Target, an actinomycete YjbR protein: MGGADAEAFQRMVMDLPEVEEREHANWVSLKVRGKGFCYLAQDGQEVLLKATREEQEALVAENPAAYEVAYTSGRFGWVKVRLAEVPVDELEELVVEAWRLSAPKRLAVAYLAGRG

Starting binder, a nanobody: QVQLQESGGGLVQAGGSLRLSCAASGRTSSVLIYGWFRQAPGKEREFVAAVFLPPGSTYNADSVKGRFTISRDNAKNTVSLQMNSLKPEDTAVYYCAATSSWVAKEERFNYWGQGTQVTVSS

The site spans target strand residues Trp27, Tyr39, Ala41, Glu46 to Leu48, Glu68 to Tyr71 and Lys80, plus loop residues Ala25, Asn26 and Gln42. Numbering is sequential along each chain, with no antibody scheme. Substitutions are always in the binder, and the parent sequence is the best design so far, initially one with no reliable pose. All structures and binding changes are computed, and none is confirmed by measurement.

## Step 1

Problem: Describe the predicted binding consequence of p.Pro55Ala + p.Ser57Ile + p.Arg108Phe.

Solution: Decline. CDR2 trades a rigid proline and a polar serine for aliphatic residues, and CDR3 loses a charge. Neither design docks reliably, so contacts cannot explain the drop.

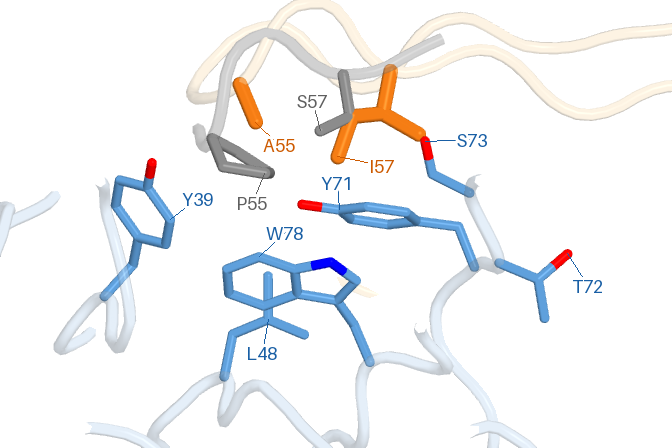
Substitutions p.Ser57Ile + p.Pro55Ala (old side chains gray, new orange), with target Tyr39, Leu48, Tyr71 and Trp78 in blue. Dashes in these pictures mark polar contacts in a single prediction; some don't hold up in repeat predictions, and the text doesn't count them.

## Step 2

Problem: Would p.Leu32Asn + p.Phe52Tyr + p.Trp102Phe tighten or loosen the modelled grip?

Solution: Loosen it. CDR1 becomes more polar, CDR2 gains a hydroxyl and CDR3 gets a smaller ring. With placement still uncertain, the cause is unknown.

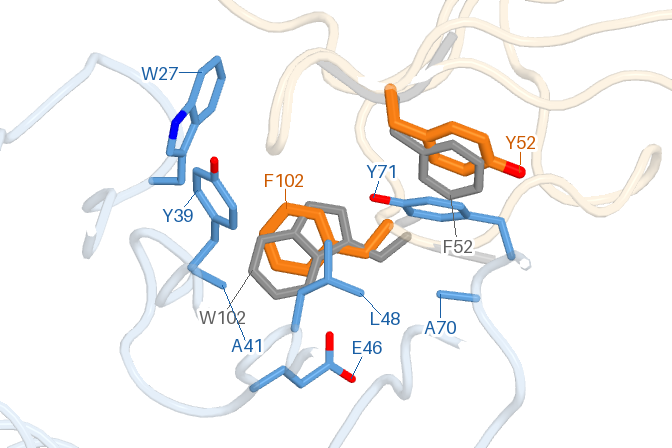
Substitutions p.Trp102Phe + p.Phe52Tyr, with target Tyr39, Leu48, Ala70 and Tyr71.

## Step 3

Problem: Does p.Ser30Leu + p.Leu32Met + p.Pro55Asp gain or lose predicted affinity?

Solution: Neither; it stays about the same. Two hydrophobic replacements in CDR1 and an acid in CDR2 leave the pose unresolved. The starting design remains the parent sequence.

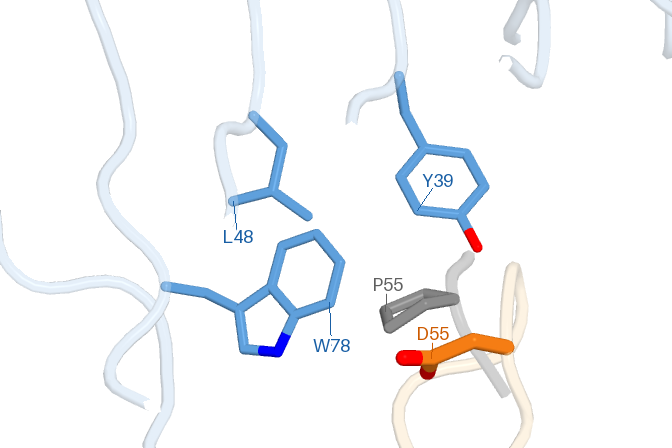
Substitution p.Pro55Asp, with target Tyr39, Leu48 and Trp78.

## Step 4

Problem: Does p.Val31Leu + p.Trp102Phe leave predicted binding unchanged?

Solution: No, it rises sharply, and a credible pose emerges. In CDR1, Leu31 makes a backbone hydrogen bond to target Asn26. In CDR3, Phe102 nestles among target Tyr39, Ala41, Glu46, Val47, Leu48 and Lys80, with a backbone hydrogen bond to Glu46.

A phenyl ring plausibly suits these nonpolar groups and the carbon stems of the charged residues. Yet Phe102 brings no gain in its step 2 combination, so credit belongs to the pair. Both enter the parent sequence.

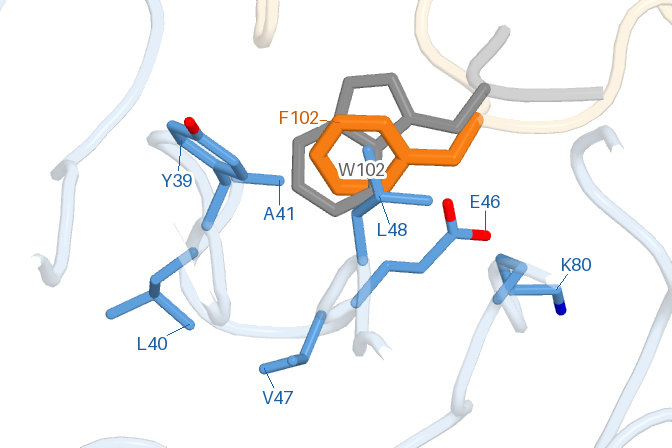
Substitution p.Trp102Phe, with target Tyr39, Ala41, Glu46, Val47, Leu48 and Lys80.

## Step 5

Problem: What is the predicted effect of p.Ser101Asn + p.Arg108Lys?

Solution: A large decline, with no dependable pose. In the parent's CDR3, Ser101 grazes target Glu46, while Arg108 forms a salt bridge with target Glu68 despite lying near positive Lys80. Lysine keeps the charge but may lack the reach, or asparagine may crowd the loop.

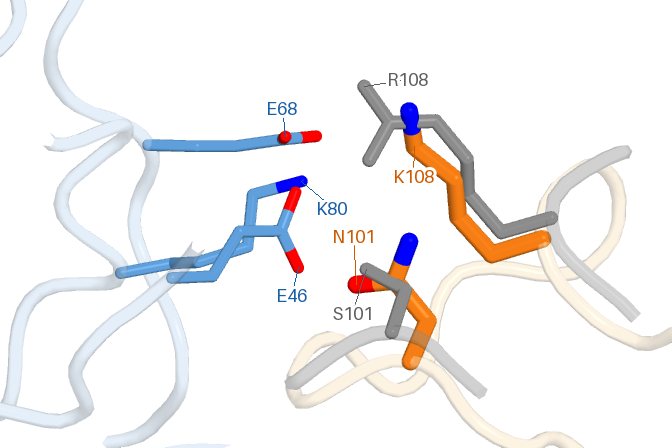
Substitutions p.Arg108Lys + p.Ser101Asn, with target Glu46, Glu68 and Lys80.

## Step 6

Problem: Is p.Leu32Tyr + p.Phe52Tyr + p.Glu106Ala expected to tighten or loosen the grip?

Solution: Loosen it greatly, and the placement becomes uncertain. The parent's Leu32 rests against target Asn26 and its Phe52 against target Ala70 and Tyr71; Glu106 in CDR3 has no lasting contact. A bulky ring at 32 may fit poorly, but no substitution is isolated.

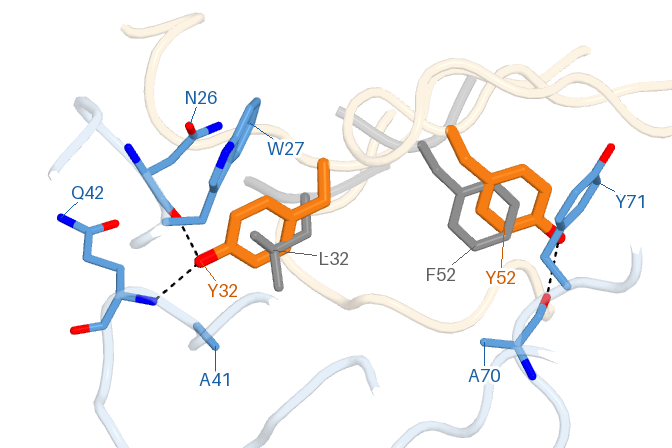
Substitutions p.Leu32Tyr + p.Phe52Tyr, with target Asn26, Trp27, Ala70 and Tyr71.

## Step 7

Problem: Tell whether p.Ser29Thr + p.Phe52Tyr + p.Tyr59His gains or loses computed affinity.

Solution: It gains a great deal. In CDR1, Ser29 only brushes target Ala25, Asn26 and Gln42, whereas Thr29, with its extra methyl, settles on Ala25. In CDR2, Tyr52 keeps the packing on target Ala70 and Tyr71 and adds a hydrogen bond to the Ala70 backbone, which phenylalanine's side chain cannot make. His59 meets target Tyr71, where Tyr59 has no steady partner.

All three are carried forward. Tyr52 also appears in steps 2 and 6, so its value seems to depend on the accompanying substitutions.

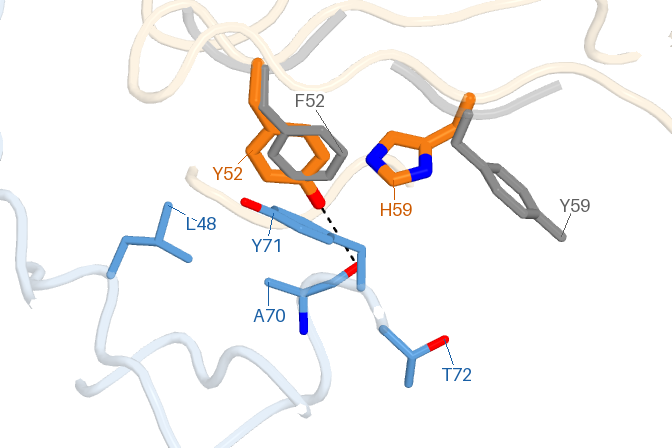
Substitutions p.Phe52Tyr + p.Tyr59His, with target Ala70, Tyr71 and Thr72.

## Step 8

Problem: Is modelled binding unchanged by p.Leu32Phe + p.Tyr52Met + p.Pro54Ser?

Solution: No, it falls steeply, and the pose shifts. Phe32 reaches target Trp27, Tyr39 and Leu48, where Leu32 merely skims Asn26 and Ala41. In CDR2, however, Met52 keeps only target Tyr71, losing Ala70, and Ser54 keeps target Tyr39 but loses proline's contact with Trp27.

Binder Ser30, Thr58 and His59 find new hydrogen bonds involving backbone, while binder Thr28, Thr29 and Leu31 release target Ala25 and Asn26. The new contacts apparently do not repay the lost ones.

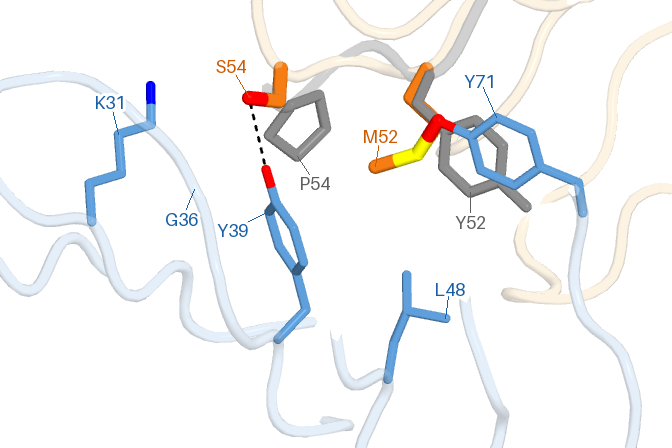
Substitutions p.Pro54Ser + p.Tyr52Met, with the old binder laid onto the new pose beside target Tyr39, Leu48 and Tyr71.

## Step 9

Problem: Describe the computed consequence of p.Leu53Ile + p.Ser100Ala + p.Val103Ile.

Solution: A large decline, without reliable docking. The parent's Leu53 in CDR2 lies against target Trp27. In CDR3, Val103 lies against target Glu68 and Lys80, and Ser100 just reaches target Glu46. These conservative swaps alter branching, bulk and a hydroxyl, suggesting that exact shape matters.

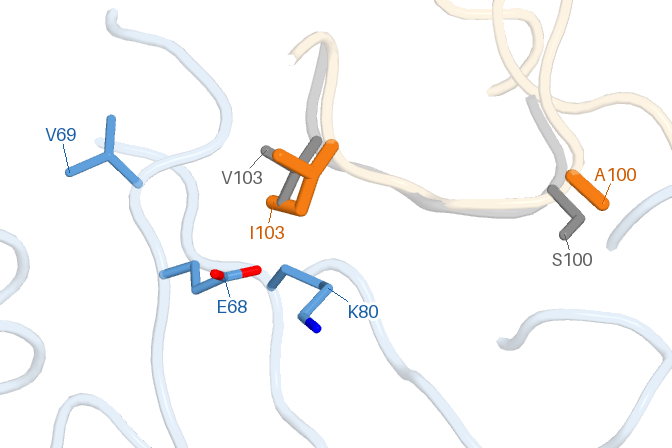
Substitutions p.Val103Ile + p.Ser100Ala, with target Glu68, Val69 and Lys80.

## Step 10

Problem: Would p.Tyr52Phe + p.His59Tyr + p.Phe102His tighten or loosen the predicted grip?

Solution: Loosen it greatly, leaving no trustworthy pose. The CDR2 reversions remove the hydroxyl that bonds to target Ala70 and the histidine beside target Tyr71. His102 is smaller and more polar than phenylalanine and probably suits the patch around target Leu48 less well.

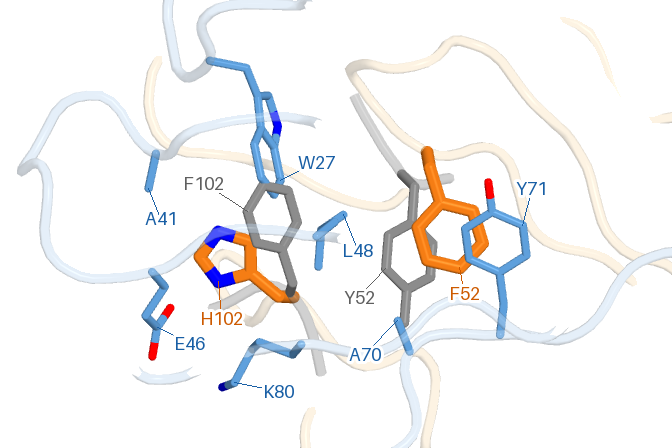
Substitutions p.Phe102His + p.Tyr52Phe, with target Ala41, Glu46, Leu48, Ala70 and Tyr71.

## Step 11

Problem: Does p.Leu32Gln + p.His59Trp gain or lose affinity in the model?

Solution: It loses heavily and cannot be placed with confidence. Polar glutamine replaces a leucine in light contact with target Asn26 and Ala41. Tryptophan may be too large for histidine's place against target Tyr71, though either substitution could be responsible.

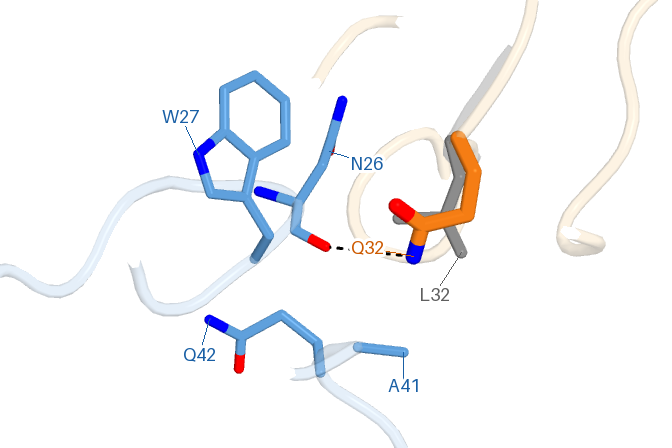
Substitution p.Leu32Gln, with target Asn26, Trp27, Ala41 and Gln42.

## Step 12

Problem: Does p.Leu31Ala + p.Ser57Gly + p.Phe102Leu leave computed binding unchanged?

Solution: No, it drops sharply. Ala31 loses the backbone hydrogen bond to target Asn26, and Gly57 only grazes target Tyr71, against which serine packs. Leu102 retains target Glu46, Leu48 and Lys80, but loses Tyr39, Ala41, Val47 and the hydrogen bond.

Binder Leu32 and Pro55 gain packing, while binder Thr28, Thr29 and Tyr52 each lose a contact. The smaller side chains probably underfill the interface.

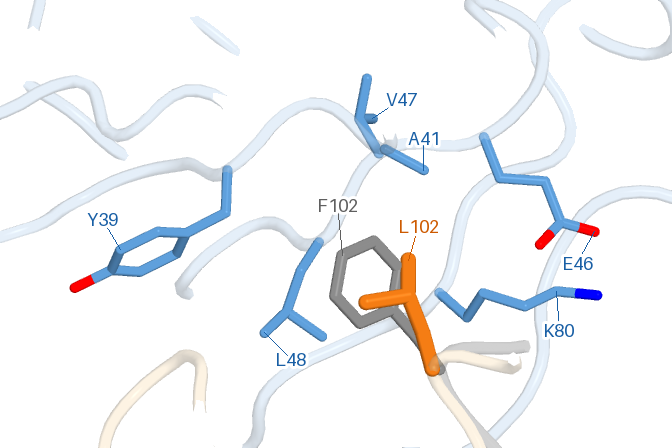
Substitution p.Phe102Leu, with target Tyr39, Ala41, Glu46, Val47, Leu48 and Lys80.

## Step 13

Problem: Sum up the predicted effect of p.Thr29Ile + p.Ser100Gly.

Solution: A large decline, and the pose becomes doubtful. Isoleucine adds bulk and removes a hydroxyl where Thr29 meets target Ala25. Glycine may make CDR3 too flexible near target Glu46. The two effects cannot be separated.

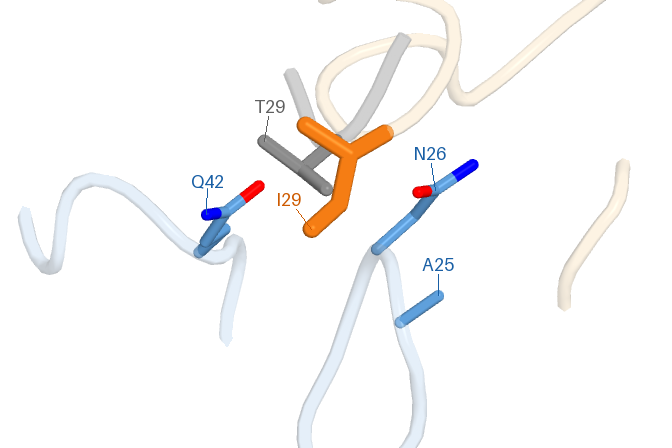
Substitution p.Thr29Ile, with target Ala25, Asn26 and Gln42.

## Step 14

Problem: Would p.Thr29Val + p.Phe102Met tighten or loosen the computed grip?

Solution: Loosen it greatly, with no convincing pose. Valine matches threonine's shape beside target Ala25 but lacks its hydroxyl. Flexible methionine may fill the patch around target Tyr39 and Leu48 less well than a flat ring does.

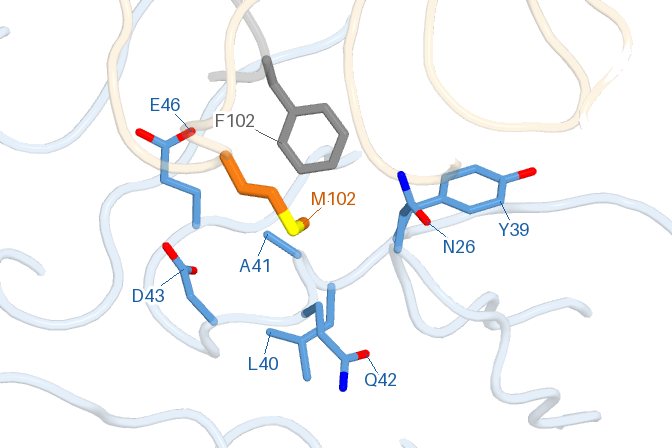
Substitution p.Phe102Met, with the variant laid onto the earlier design's pose beside target Tyr39, Ala41 and Glu46.

## Step 15

Problem: Is p.Tyr52Phe + p.His59Tyr predicted to gain or lose affinity?

Solution: It loses affinity. Phe52 still packs against target Ala70 and Tyr71 but lacks the hydrogen bond, and Tyr59 has no stable contact. This supports Tyr52 and His59 as a pair. Step 10 differs only by also carrying His102, so its steeper fall and lost pose point to that residue.

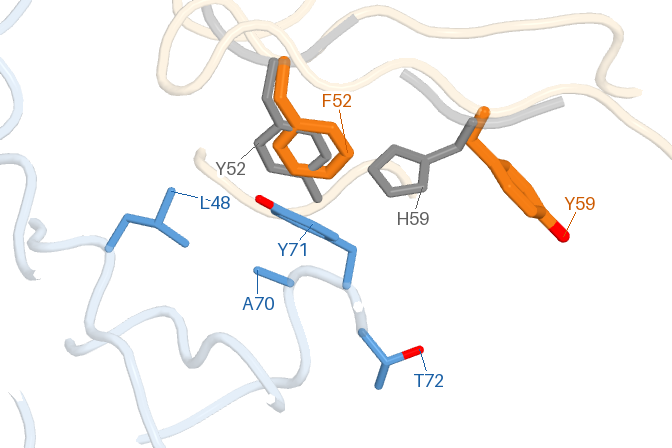
Substitutions p.Tyr52Phe + p.His59Tyr, with target Leu48, Ala70 and Tyr71.

## Step 16

Problem: Is binding expected to stay unchanged with p.Tyr52Asn + p.Pro55Leu?

Solution: No, it goes down. Asn52 gives up target Ala70 and Tyr71 and scarcely reaches Leu48. Leu55 adds target Leu48 and Trp78 to proline's contacts with Tyr39 and Tyr71. Binder Leu32 gains packing on target Asn26 and Trp27, but Phe102 loses its hydrogen bond to target Glu46. The extra packing seemingly cannot offset the lost ring and bonds.

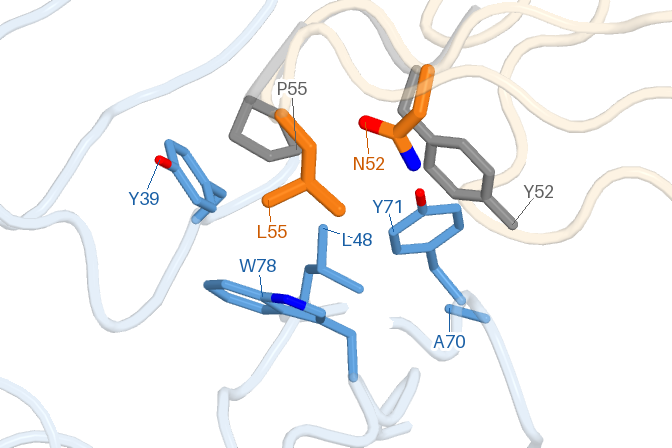
Substitutions p.Pro55Leu + p.Tyr52Asn, with target Tyr39, Leu48, Ala70, Tyr71 and Trp78.

## Step 17

Problem: What is the predicted binding consequence of p.Ser57Val + p.Lys105Arg?

Solution: Improvement. Like serine, Val57 in CDR2 lies against target Tyr71, but offers the ring a more hydrophobic surface. In CDR3, Lys105 hardly reaches target Glu68, whereas Arg105 forms a salt bridge with it, plausibly through its longer, broader side chain. Both are kept and share the credit.

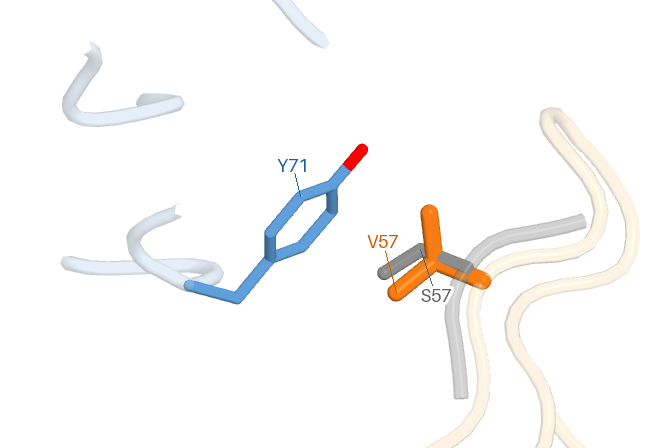
Substitution p.Ser57Val, with target Tyr71.

## What the target wants

The best design combines steps 4, 7 and 17 and is predicted to bind far better than the start, with a confidently modelled interface.

Final sequence: QVQLQESGGGLVQAGGSLRLSCAASGRTTSLLIYGWFRQAPGKEREFVAAVYLPPGVTHNADSVKGRFTISRDNAKNTVSLQMNSLKPEDTAVYYCAATSSFVAREERFNYWGQGTQVTVSS

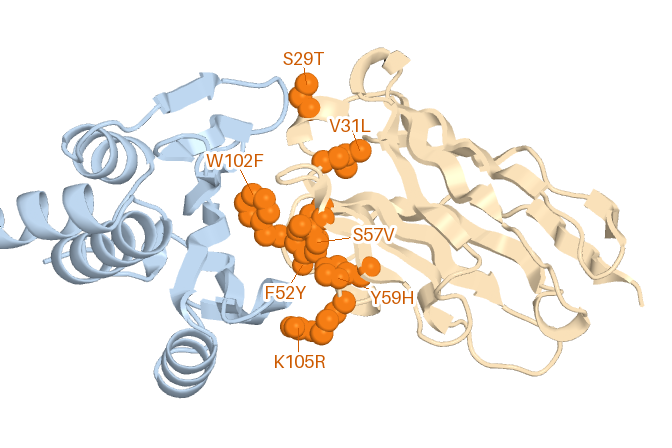
The whole final complex, with the target pale blue, the binder pale orange and side chains that differ from the start as orange spheres.

In CDR3, the predictions favor phenylalanine at binder position 102, against the patch around target Tyr39, Ala41 and Leu48. Beside it, small polar Ser101 hydrogen-bonds to target Glu46, and Val103 packs on target Glu68 and Lys80. Arginines at 105 and 108 both pair with target Glu68.

In CDR2, they favor a ring with a hydroxyl, Tyr52, to reach the backbone of target Ala70, with compact Val57 and His59 against target Tyr71. Nonpolar Leu53, Pro54 and Pro55 cover the target's aromatic Trp27, Tyr39 and Tyr71. In CDR1, they favor Thr29 against target Ala25, with Thr28 and Leu31 making backbone hydrogen bonds to target Asn26.

The predictions argue against histidine at binder position 102. Less certainly, because these substitutions come in groups, they disfavor leucine or methionine at 102, loss of the ring or hydroxyl at 52, aromatic or polar replacements at 32, loss of the hydroxyl at 29 or 100, and new packing gained at the cost of the hydrogen bonds to target Asn26, Glu46 and Ala70.